# Substitutions in a minibinder against a ferritin-like domain

The target was a bacterial ferritin-like domain-containing protein.

Target sequence: MTGAPGSSLVLRFLDDLRAAEAAGAAVVDAWVAVCPLPSLRGGLRTIAEREAGHAVLLEERLRELGGACHAAVPEMMRAAAVARFGSAAVPDEEKLAVVLARYPEEGAVRRPIAHVLERLDPDLETRELLGLVADGEGATVAWLRAYHASLRG

Starting binder sequence: MDKELKELVKEFEELQEELIENSKNIEMAIKLYLYAKFLPLAVSPGEISEPIKKILKKIIKEMKENL

All structures and outcomes described here came from computation, and none was measured by experiment.

## Step 1: K37R

Binder K37, in helix 2, lay against target A20 and formed salt bridges with target E21 and E137. The K37R variant was predicted to engage the target about as strongly as the starting design, which remained the current lead. Arginine kept those contacts and added a bridge to target E51 and a backbone hydrogen bond with target R102. Its nearness to the positive charge of R102 may have offset these gains.

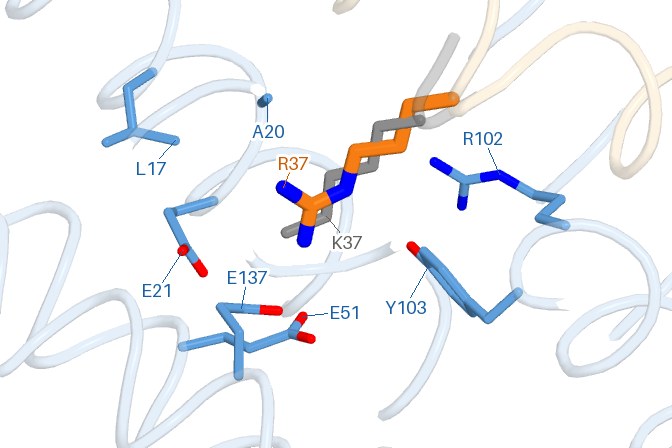
K37R is shown with the old side chain in gray, the new in orange, and target residues including E21, E51, R102 and E137 in blue. Dashes in these pictures mark polar contacts in a single prediction; some don't hold up in repeat predictions, and the text doesn't count them.

## Step 2: E21I/K31I

Binder E21, in helix 1, had no steady target contact, while K31, in helix 2, grazed target R12 and D16. Modeling suggested that the binder lost affinity upon E21I/K31I. The variant could not be placed reliably on the target. Isoleucine may have suited the charged surroundings of position 31 poorly, but neither substitution was tested alone.

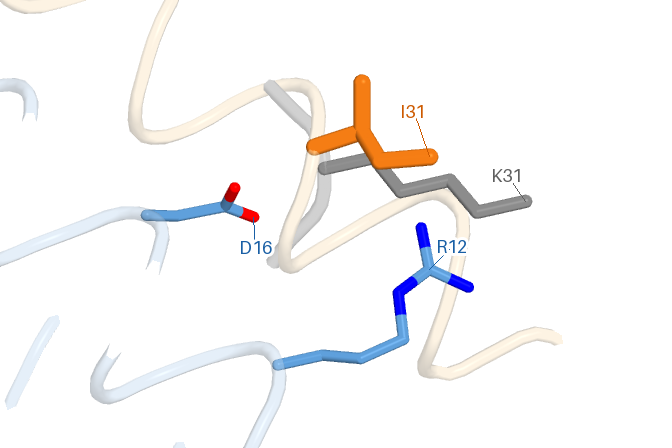
K31I is shown beside target R12 and D16.

## Step 3: I20V/E27M

Binder I20, in helix 1, brushed target H115, and E27, in helix 2, rested on target L9. For the I20V/E27M variant, predicted affinity declined. No dependable complex emerged to explain this, although removing an acid within reach of target R12 was one possible cause.

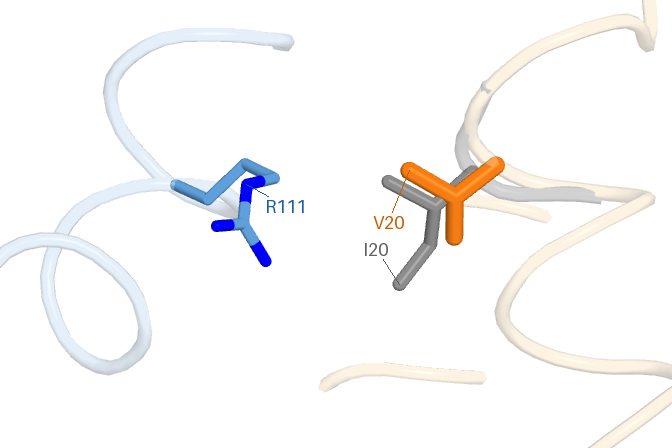
I20V is shown beside target R111.

## Step 4: I20N/I26T

Binder I20 lightly touched target H115, while I26, in helix 2, packed against target R119 and L120. Under I20N/I26T, the computed affinity hardly moved. Asparagine found no steady partner, and threonine only skimmed target H115, R119 and L120. This edge of the interface apparently tolerated polar side chains, perhaps helped by a new salt bridge from binder E27 to target R12.

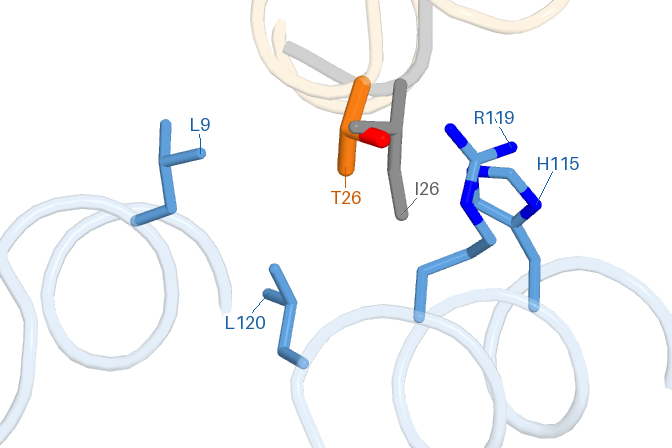
I26T is shown with target L9, H115, R119 and L120.

## Step 5: I20L/Y33I

Binder I20 sat at the edge of target H115, and Y33, in helix 2, covered target F13, L17 and P112. The prediction for I20L/Y33I was essentially unchanged binding. Leucine packed more fully on H115, while isoleucine kept F13 and P112 but lost L17. Either the aromatic ring was dispensable or the two effects cancelled.

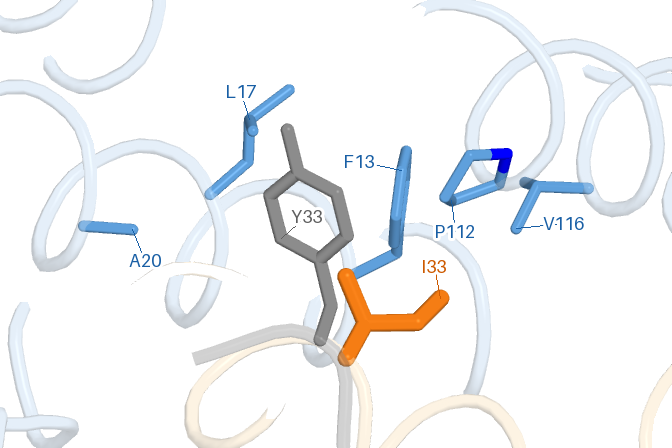
Y33I is shown with target residues including F13, L17 and P112.

## Step 6: E13D/Q16E

Binder E13 and Q16, both in helix 1, made only glancing contact with target R102. The E13D/Q16E variant was predicted to bind about as strongly as the current lead. Both new acids formed salt bridges with R102, while binder I30 lost its packing on target R12, and binder K37 on target A20. Ion pairs must repay the cost of shedding water, which may explain the lack of benefit.

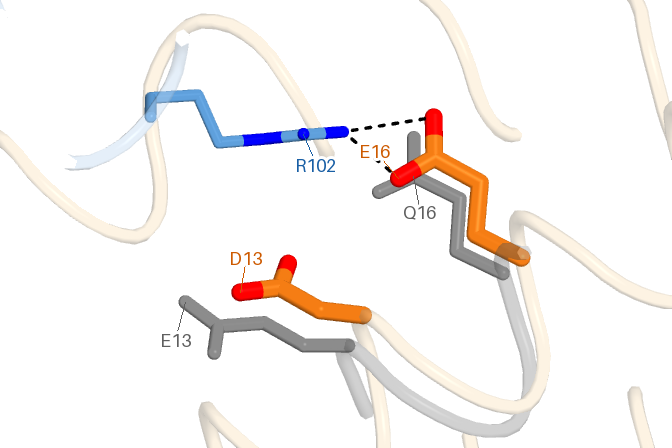
E13D and Q16E are shown with target R102.

## Step 7: P51E

Binder P51, in helix 3, rested on target M76. Modeling suggested that the binder retained its affinity upon P51E. Glutamate also packed against M76, so this contact did not appear to need the proline ring.

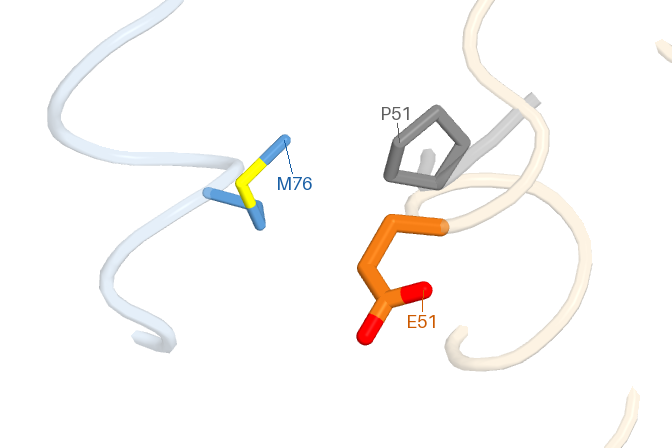
P51E is shown beside target M76.

## Step 8: F38K

Binder F38, in helix 2, lay across target A20, A23, G24 and V73. With F38K, the predicted affinity fell, and no reliable binding arrangement was found. Alanine and glycine leave room on a helix surface for a flat ring, and lysine probably forfeited that packing while bringing charge into a nonpolar patch.

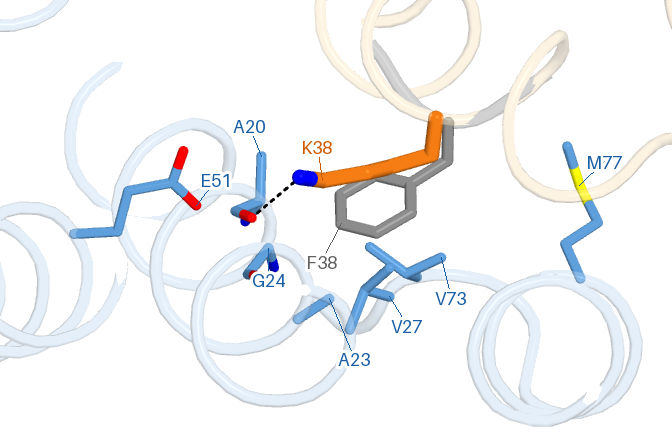
F38K is shown with target residues including A20, A23, G24 and V73.

## Step 9: S23N/K37R

Binder S23, in the loop before helix 2, made a backbone hydrogen bond with target R119, and K37 contacted target A20, E21 and E137. Under S23N/K37R, the modeled affinity stayed about level. Asparagine hydrogen-bonded to R119 and packed against it, and arginine again reached target E51. No close approach to target R102 appeared this time, so repulsion alone seemed unlikely to explain why arginine brought no gain.

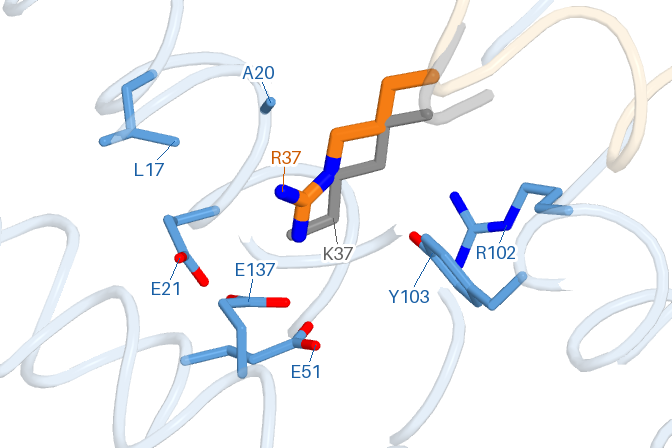
K37R is shown with target residues including A20, E21, E51 and E137.

## Step 10: Y35M

Binder Y35, in helix 2, leaned on target P74 and M77. Y35M was predicted to leave binding about unchanged, so the starting design was still the current lead. Methionine kept both contacts, suggesting that nonpolar surface mattered more here than the ring or its hydroxyl.

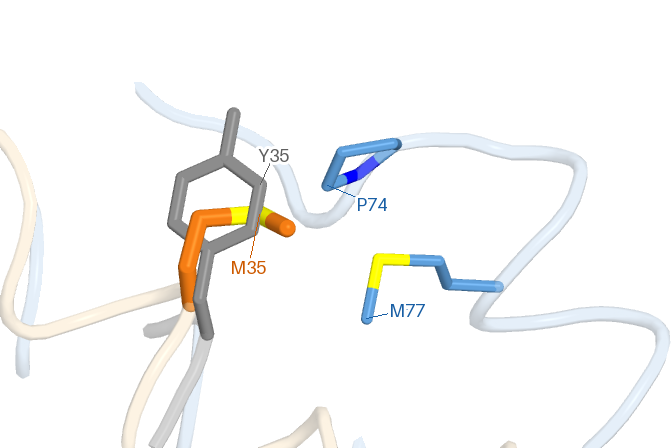
Y35M is shown with target P74 and M77.

## Step 11: K31D

Binder K31 only just reached target R12 and D16. The K31D variant was predicted to engage the target more strongly than the current lead, and it took over that role. Aspartate formed a salt bridge with R12, as did binder E27, while binder I26 and K37 lost some packing. The E27 bridge had also appeared in neutral variants, so the likelier cause was the charge reversal beside R12, which turned repulsion into attraction.

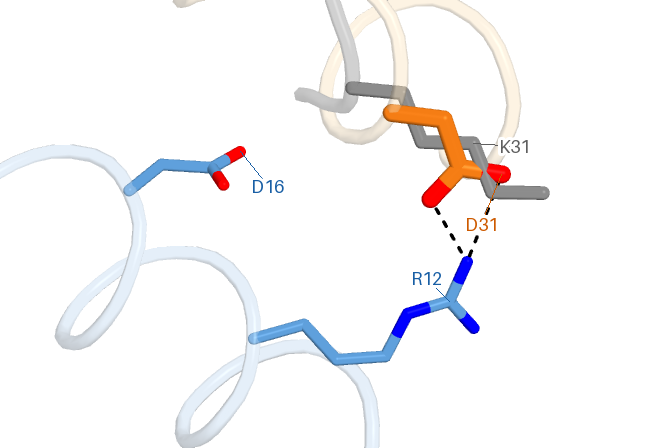
K31D is shown beside target R12 and D16.

## Step 12: L34M/L39K

In helix 2 of the current lead, L34 contacted target D16, A19, A20, A72 and V73, and L39 rested on target M77. Modeling suggested a large loss of affinity upon L34M/L39K. Without a trustworthy complex, the cause remained uncertain. Methionine may have fitted its site poorly, or lysine may have spoiled the nonpolar contact with M77.

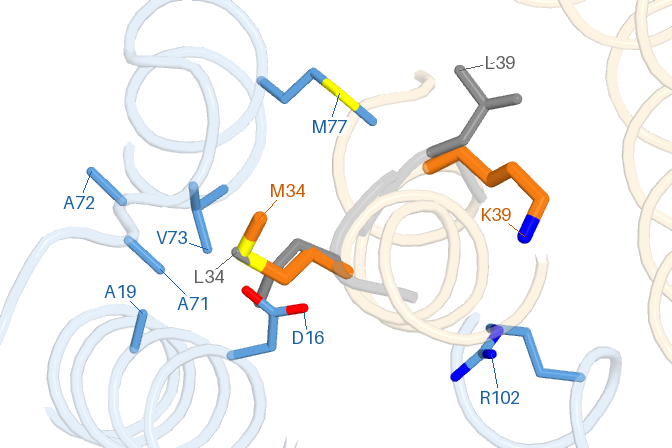
L34M and L39K are shown with target residues including D16, A19, V73 and M77.

## Step 13: L34Y/L41Y

Binder L34 sat between the target helix bearing D16 and the loop bearing V73. Binder L41, late in helix 2, packed against target F85 and V99 and made a backbone hydrogen bond with R84. Under L34Y/L41Y, the computed affinity dropped sharply, and the binder's placement became uncertain. Tyrosine was plausibly too bulky or too polar for one or both sites.

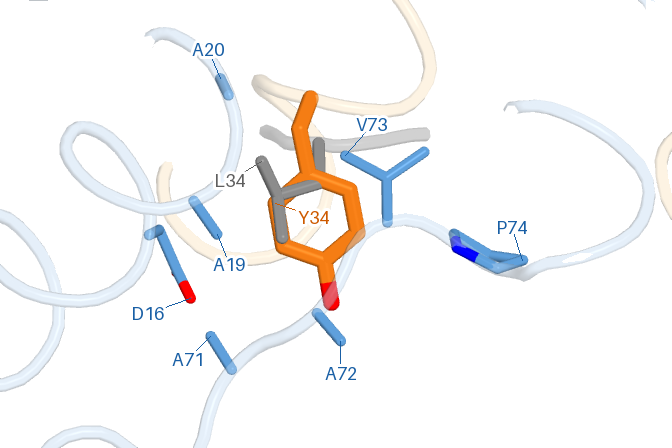
L34Y is shown with target residues including D16, A19, A20 and V73.

## Step 14: I26A/L41G

In the current lead, I26 merely grazed target L9, whereas L41 contacted target R84, F85 and V99. The prediction for I26A/L41G was weaker binding, with no well-defined complex. Glycine removes side-chain packing and tends to destabilize helices, which made it a reasonable suspect, though I26A could have contributed.

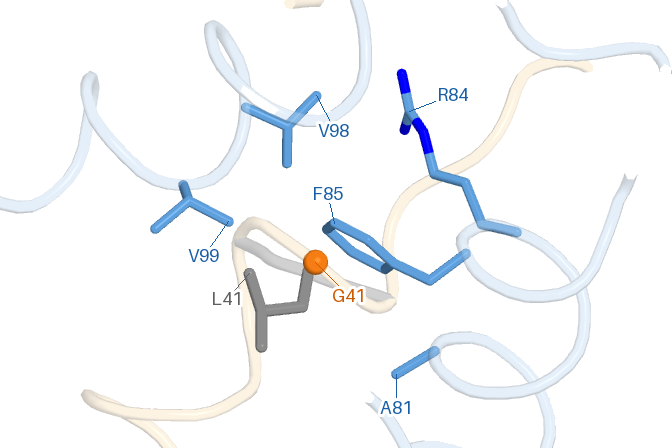
L41G is shown with target A81, R84, F85, V98 and V99.

## Step 15: I20V/P45V

Binder I20 now packed against target H115 and shared a backbone hydrogen bond with it, while P45, in the loop after helix 2, had no steady partner. The I20V/P45V variant was predicted to bind more strongly and became the current lead, retaining K31D.

Binder V20 kept the H115 contacts and added target R111, and V45 reached target A80. Elsewhere, binder I26 settled on target H115 and L120, and binder A36 gained a backbone hydrogen bond with target R102, while the one between binder V43 and target R84 was lost. Broader packing may explain the gain, but neither substitution was isolated. The result also hinted that E27M had been the liability in step 3.

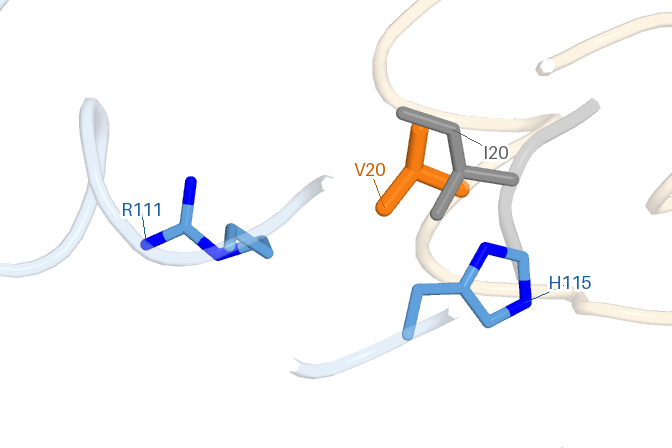
I20V is shown with target R111 and H115.

## Step 16: K24D/L34I

Binder K24, in the loop before helix 2, brushed target R119, and L34 still contacted target D16, A19, A20, A72 and V73. The K24D/L34I variant was predicted to engage the target far more strongly than the current lead, and both substitutions were kept.

Aspartate formed a salt bridge with R119, while isoleucine retained only D16 and V73. Binder V20 and S23 gained backbone hydrogen bonds with target R111 and H115, respectively. As in step 11, reversing a charge beside an arginine plausibly helped, although its effect could not be separated from that of L34I.

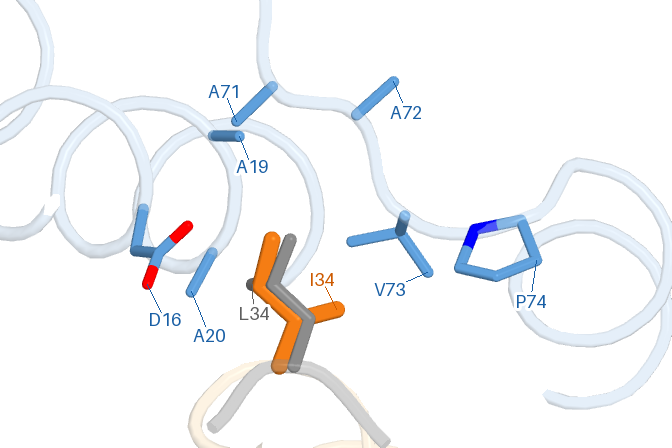
L34I is shown with target residues including D16, A19, A20 and V73.

## The final design and what the target favored

The best design overall carried I20V/K24D/K31D/L34I/P45V and was predicted to bind far more strongly than the starting binder.

Final binder sequence: MDKELKELVKEFEELQEELVENSDNIEMAIDLYIYAKFLPLAVSVGEISEPIKKILKKIIKEMKENL

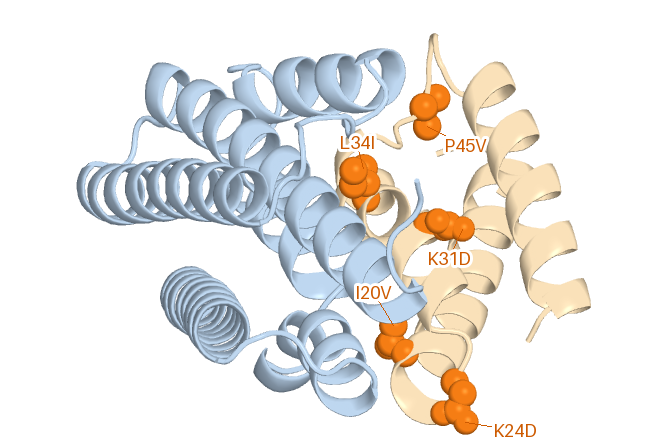
The final complex is shown with the target in pale blue, the binder in pale orange, and the side chains that differ from the start as orange spheres.

Binder helix 2 carried most of the modeled interface. The predictions favored a largely nonpolar face there, with binder I30 and Y33 on target F13, binder F38 over target A20, A23 and G24, binder L39 on target M77, and binder L41 on target F85 and V99. Binder position 34 accommodated leucine or isoleucine, position 35 tyrosine or methionine, and position 37 lysine or arginine facing target E137.

Around this face, the predictions favored aspartate at binder position 31, opposite target R12. Within paired substitutions, they also favored aspartate at 24, opposite target R119, and valines at 20 and 45. Extra salt bridges to target R102 or E51 brought no predicted gain.

The clearest thing to avoid was lysine in place of binder F38. Methionine or tyrosine at 34, lysine at 39, tyrosine or glycine at 41, alanine at 26, and nonpolar replacements at 21, 27 and 31 also appeared in variants with weaker predicted binding, though each was tested only as half of a pair.